Engineer: The target is an anti-sigma factor antagonist from Candidatus Marinimicrobia: MKYSHDQVGDTLIFRIEEHRLHTALSVEVKEKLDELLQNKEVKNLLFNLSMVKSIDSSGLSSLLFGRRLIADREGKCLIINPQPKVTSLMRIARLDTVFIIHDDEGSALKSL

The starting nanobody, numbered sequentially rather than by an antibody scheme: EVQLVESGGGLVQAGGSLRLSCVASGILSADSPMAWYRQPPGNERDWVATILVDWINYADSVKGRFTVSRDNAKNTLYLQMNSLEPEDTATYYCWDLDAQIWGQGTLVTVSS

Modelled complex:
Amino acid sequence: MKYSHDQVGDTLIFRIEEHRLHTALSVEVKEKLDELLQNKEVKNLLFNLSMVKSIDSSGLSSLLFGRRLIADREGKCLIINPQPKVTSLMRIARLDTVFIIHDDEGSALKSL
Amino acid sequence: EVQLVESGGGLVQAGGSLRLSCVASGILSADSPMAWYRQPPGNERDWVATILVDWINYADSVKGRFTVSRDNAKNTLYLQMNSLEPEDTATYYCWDLDAQIWGQGTLVTVSS
């Protein structure tokens, strides 16, 4: 899986650098989140989806998996720059009531 | 190839209950996000509820009165509607994220 991550303070930035967040990739995302979030100092999680063009139910499940891990720490889970098709699917499912969406990582970090 | 068929609508008196079903034909992921929407006469479709795996969220107007459940063995999504009010009168639609389809709807009329 092509991805990158950074930590800024207690916030983990997870960047999915693939175009399709589907079944096989979603398993890898969950595995990497489990590994990275062994660091209990991480309180917030940012998913940067700027490169993701397509998402299915498995992909959304991987995002909710990360959100659940962060919610157990009383932190926030944010979505960065989802492309229009991904945003539209999230809105129909009303996941915009579950995730806070930002246009860029800077604005998301300031909101924390 | 995948179709959604809603049923269980009808005429009911205020305070009554109805159970709607949404049966999927064809192959759907058991984890695909599904939603209930409703369209009151002469109005736009309004979100009612979303189910994603073990996460369920409801519109404020129906919380405590409506319950979503899923029977994966029957490929069926349910909406249990209690304490119905005339304002609940609408055509109810189910929607599936992975297939990106709507059903044809089932009419619910709540009389005072």
């Amino acid at each position: 899986m092509k991805y990158s991550h950074d930590q800024v303070g207690d916030t983990l930035i997870f960047r999915i650098e693939e175009h399709r967040l589907h079944t096989a990739l979603s398993v890898e995302v969950k595995e990497k989140l489990d590994e990275l979030l062994q660091n209990k100092e991480v309180k917030n999680l940012l998913f940067n989806l700027s490169m993701v063009k397509s998402i299915d139910s498995s992909g959304l499940s991987s995002l909710l998996f990360g959100r659940r891990l962060i919610a157990d720490r009383e932190g926030k889970c944010l979505i960065i720059n989802p492309q229009p098709k991904v945003t539209s699917l999230m809105r129909i499912a009303r996941l915009d009531t579950v995730f806070i969406i930002h246009d860029d990582e800077g604005s998301a970090l300031k909101s924390l | 190839e995948v179709q959604l068929v809603e049923s269980g609508g009808g005429l009911v008196q205020a305070g009554g209950s109805l159970r709607l079903s949404c049966v999927a034909s064809g192959i759907l992921s058991a984890d695909s996000p599904m939603a209930w929407y409703r369209q009151p006469p002469g109005n736009e479709r309004d979100w009612v509820a979303t189910i994603l795996v073990d996460w369920i969220n409801y519109a404020d107007s129906v919380k405590g009165r409506f319950t979503v459940s899923r029977d994966n063995a029957k490929n069926t999504l349910y909406l249990q509607m209690n304490s119905l009010e005339p304002e609940d009168t609408a055509t109810y639609y189910c929607w599936d994220l992975d297939a990106q389809i709507w059903g044809q709807g089932t009419l619910v009329t709540v009389s005072s």

What is the site like?

Analyst: It is mostly helical, with hydrophobic L60, L64, L89, I92, L95 and V98 alongside polar and charged residues. All structures and outcomes here are computed, with no experimental confirmation. Each step is compared with the parent, the best design so far.

Engineer: Binder D98, in CDR3, hydrogen-bonds to target S57 and its backbone. I need something at least as good as the parent. Does D98I clear that bar?

Analyst: No, it is predicted to fall short, with no reliable pose. Isoleucine's side chain cannot make those bonds, which may be why.

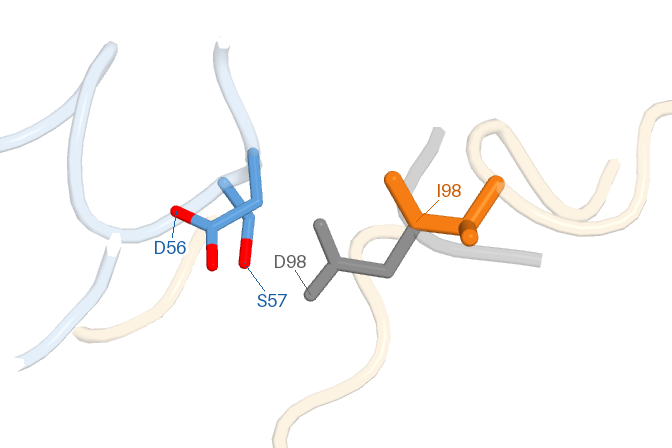
D98I near target D56 and S57, with the old side chain gray, the new orange and target residues blue. These views use one predicted model apiece and draw its polar contacts as dashes; the description keeps to bonds found in a majority of the models.

Engineer: CDR3's Q100 rests against target L89. Is Q100E a worse binder?

Analyst: No, it is predicted to be better, and becomes the parent. Glutamate keeps L89 and adds a salt bridge to target K85, the likely benefit.

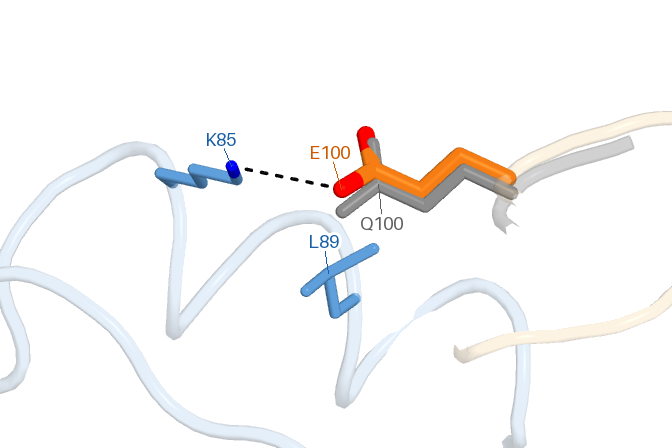
Q100E beside target K85 and L89.

Engineer: CDR2's W55 lies against target L95 and V98. Is my colleague right that W55F binds more poorly?

Analyst: Yes, far more poorly in the prediction, with no trustworthy pose. The smaller ring may fit less well in this version of the loop.

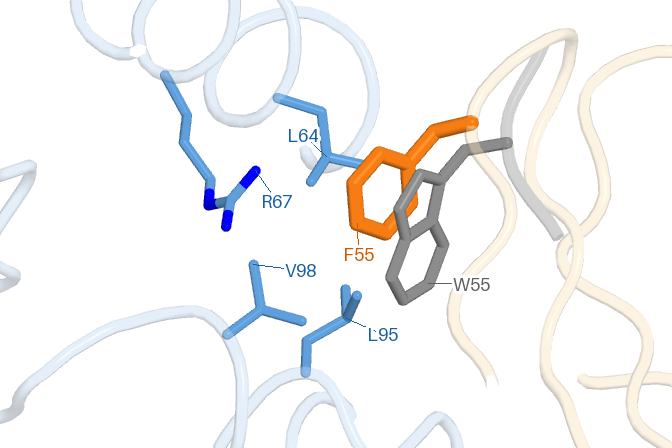
W55F near target L64, L95 and V98.

Engineer: In CDR1, D31 grazes target S57 and P33 packs against it, while E100 pairs with K85. Does combining D31E, P33Q and E100T meet my bar?

Analyst: No, the computed result is worse. E31 bonds to target K30 and S58, and Q33's backbone to S57, but T100 disengages and binder W95, L97 and W102 lose contacts. Those losses may outweigh the gains.

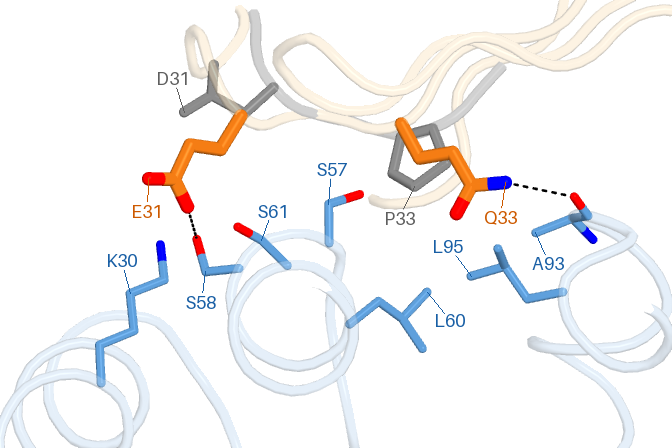
P33Q and D31E near target K30, S57, S58 and A93.

Engineer: In CDR2, V53 has no steady contact, W55 covers target L95 and V98, and N57 brushes T97. Does V53E with W55R and N57L bind worse?

Analyst: No, it is predicted to be far better, and we carry it forward. E53 hydrogen-bonds to target S61 and packs against S61 and L64, plausibly helping. L57 makes only glancing contacts, and R55 sits near the like charges of target R67 and R68. No single replacement can take the credit.

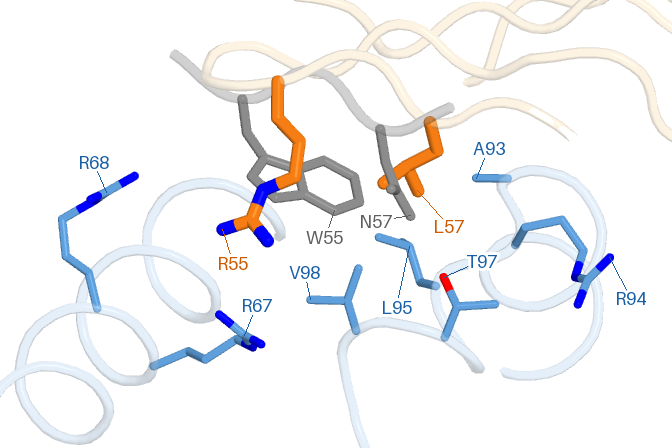
W55R and N57L near target R67, R68, R94 and V98.

Engineer: CDR1's A30 has no stable contact, and P33 touches target S57 and L60. My colleague expects A30G with P33L to weaken binding. Is that so?

Analyst: No, modelled binding is stronger, making this the parent. G30 stays uninvolved, while L33 packs against target A93 and bonds to S57 through its backbone. Removing proline frees a backbone NH, which may help, though the replacements come together.

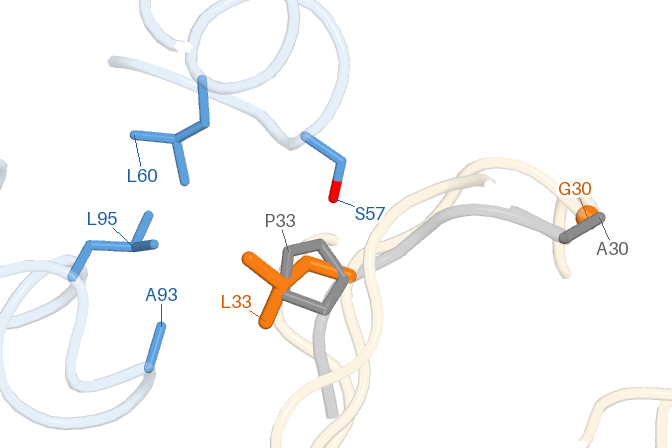
P33L and A30G near target S57, L60 and A93.

Engineer: L33 touches target S57 and A93, CDR2's T50 bonds to A93's backbone, and D98 bonds to S57. Is L33Y with T50G and D98Y at least as good?

Analyst: No, it is predicted to be far worse, and its pose is uncertain. Losing the T50 and D98 bonding groups, or crowding by the tyrosines, could explain it.

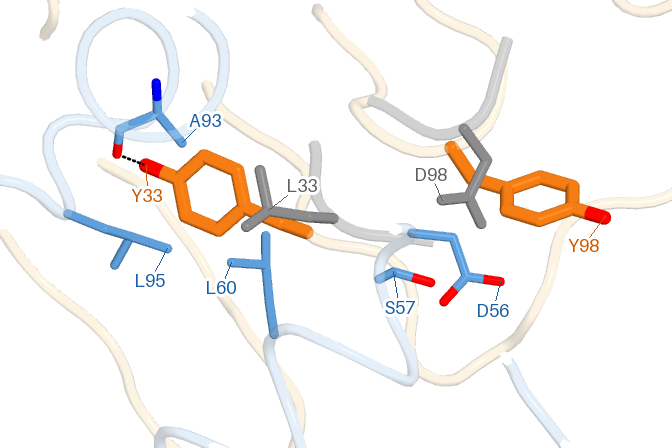
L33Y and D98Y near target D56, S57 and A93.

Engineer: R55 touches target L64 and sits close to R68. Is R55F worse?

Analyst: No, it is predicted to be better, and we keep it. F55 packs against target L64, L95 and V98, and binder D54 gains a salt bridge to R68. Hydrophobic packing and relief of repulsion probably both help. Phenylalanine fared badly here earlier, so its value seems to depend on the surrounding residues.

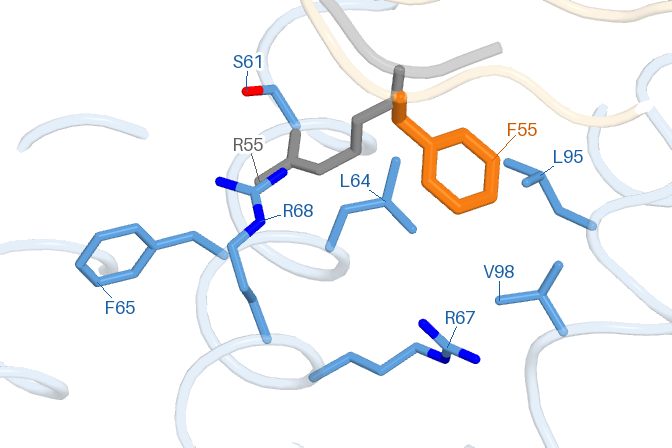
R55F among target L64, R68, L95 and V98.

Engineer: CDR1's S32 skims target S57, T50 bonds to A93, and D98 to S57. My colleague thinks S32Y with T50M and D98H binds more poorly. Do you?

Analyst: Yes, the prediction is much poorer. Y32 still only skims S57, M50 touches A93 without bonding, and H98 loses steady contact. The missing hydrogen bonds are the likely cost.

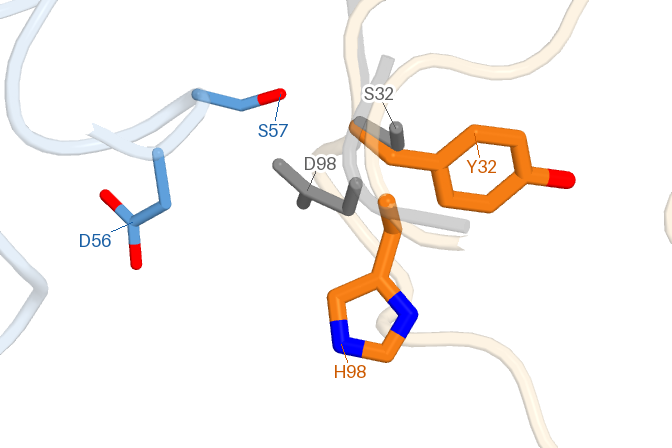
D98H and S32Y near target D56 and S57.

Engineer: E53 bonds to target S61, F55 covers L64, L95 and V98, and D98 holds S57. Does E53Y with F55R and D98Q clear the bar?

Analyst: No, it falls far short in the prediction. Y53 packs against S58 and S61 without bonding, Q98 disengages, and R55 faces target R68, which loses its bridge to D54. Each could contribute.

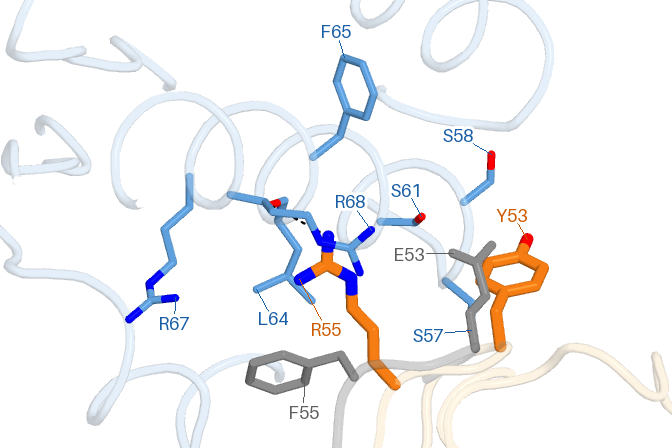
F55R and E53Y near target S58, S61, L64 and R68.

Engineer: CDR2's D54 forms that bridge to target R68. Is D54N worse?

Analyst: No, they are predicted to be comparable, so the parent stays. N54 has no steady contact, while binder S32 gains a bond to target S57. The bridge seems dispensable, or its loss is offset.

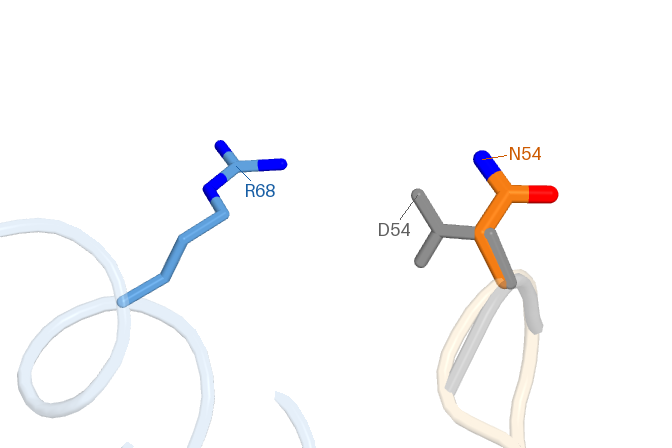
D54N beside target R68.

Engineer: T50 bonds to target A93, D98 to S57, and E100 to K85. Is my colleague right to expect weaker binding from T50M with D98T and E100Y?

Analyst: Yes, predicted binding is far weaker. All three new side chains merely brush the target. Binder E53 gains a bridge to target K30, apparently too little to offset the lost bonds.

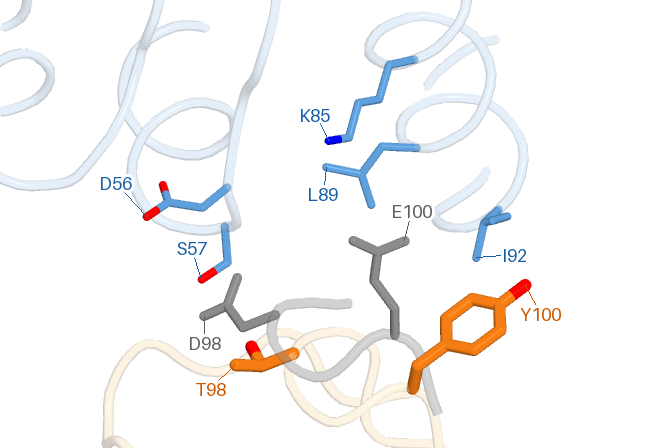
D98T and E100Y near target S57, K85, L89 and I92.

Engineer: E100 pairs with target K85 and touches L89. Does reverting it, E100Q, meet the bar?

Analyst: Yes, it matches the parent in the prediction, without displacing it. Q100 keeps L89 and loses the bridge, while S32 bonds to target S57. The charge that helped earlier seems less important in this parent.

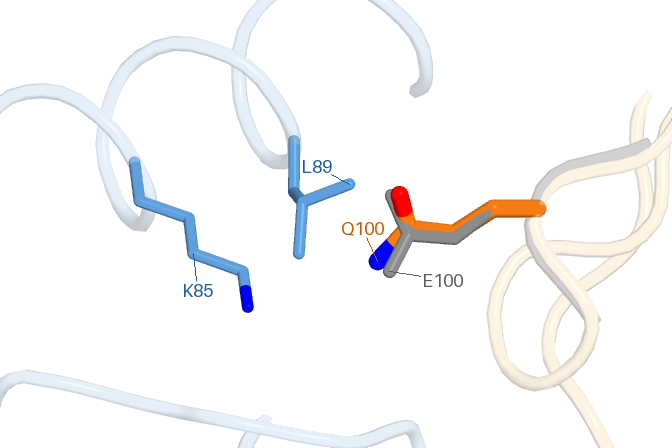
E100Q beside target K85 and L89.

Engineer: S32 only grazes target S57. Is S32A worse?

Analyst: No, computed binding is comparable, and we keep serine. Alanine grazes S57 too, suggesting the hydroxyl adds little.

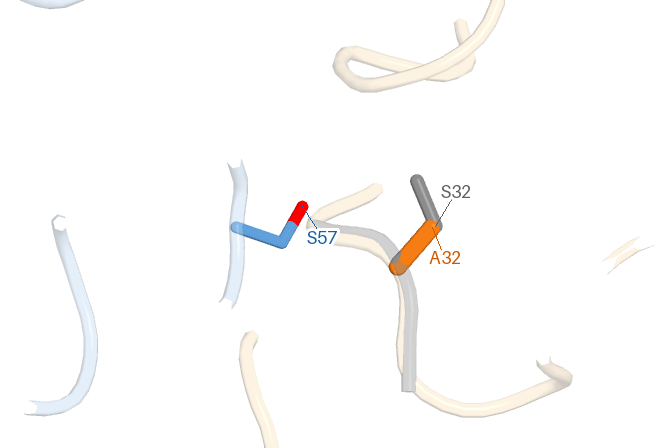
S32A beside target S57.

Engineer: CDR3's L97 packs against target D56, L60 and L89. My colleague suspects L97V binds more poorly. What is your view?

Analyst: The prediction sides with your colleague. Valine keeps L89 and touches S57, but loses D56 and L60, probably because it is too short to span them.

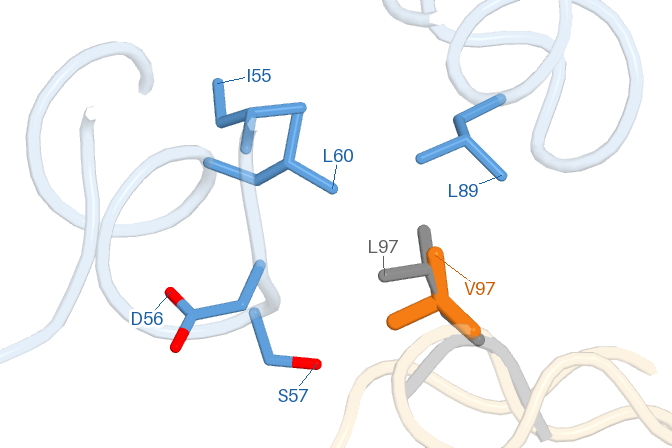
L97V among target D56, S57, L60 and L89.

Engineer: Back to S32 and its faint contact with target S57. Is S32G at least as good?

Analyst: Yes, it is predicted to be about level, and the parent stands. Glycine hardly touches S57, and binder L52 picks up target L64. This position seems to need no side chain.

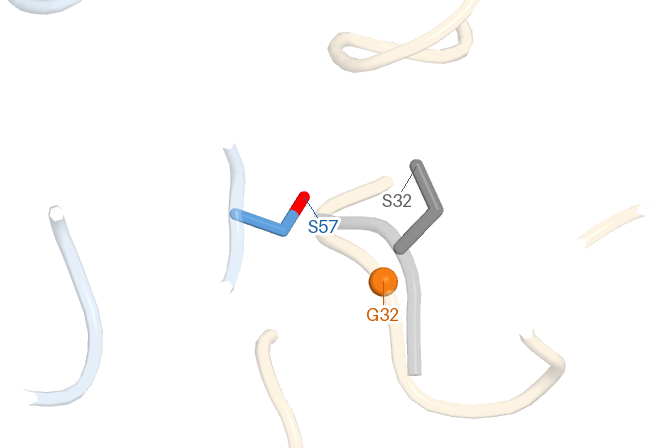
S32G beside target S57.

Engineer: CDR2's L57 rests against target R94. Is L57Y worse?

Analyst: No, modelled binding is similar, so leucine stays. Y57 takes over target L95 and V98 from F55, which gains R68. The packing seems redistributed rather than increased.

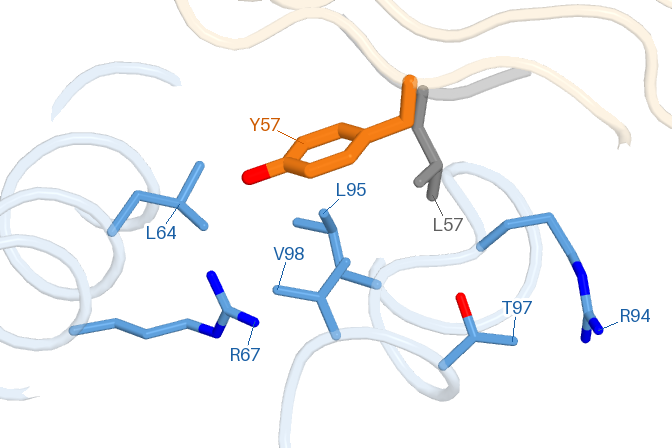
L57Y near target R94, L95 and V98.

Engineer: Which design is best overall?

Analyst: The one carrying A30G, P33L, V53E, W55F, N57L and Q100E, predicted to bind far better than the start, with a confidently modelled interface: EVQLVESGGGLVQAGGSLRLSCVASGILSGDSLMAWYRQPPGNERDWVATILEDFILYADSVKGRFTVSRDNAKNTLYLQMNSLEPEDTATYYCWDLDAEIWGQGTLVTVSS

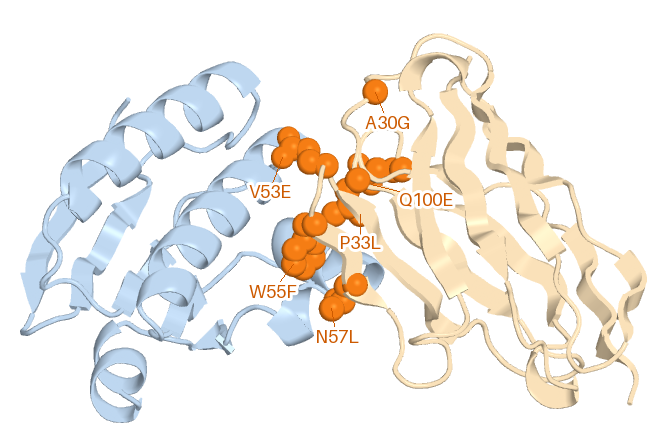
The final complex, with the target pale blue, the binder pale orange and side chains that differ from the start as orange spheres.

Engineer: So what does this target want from a binder?

Analyst: The predictions favor hydrogen bonds around a hydrophobic core. Binder D98 and the backbone of L33 hold target S57, E53 bonds to S61, and T50 and framework Y37 meet the backbones of A93 and I92. For packing, they favor leucine's reach at binder 97, against target L60 and L89, and, in the final CDR2, phenylalanine at 55, against L64, L95 and V98. The binder's W47, W95 and W102 add packing at target R94, L89 and I92.

There is room for a small residue at binder 32, leucine or tyrosine at 57, and either acid or amide at 54 and 100. Avoid shortening L97, and prefer phenylalanine to arginine at 55, near target R68. Every variant replacing D98 or T50 is predicted to be worse, though only D98 is changed on its own.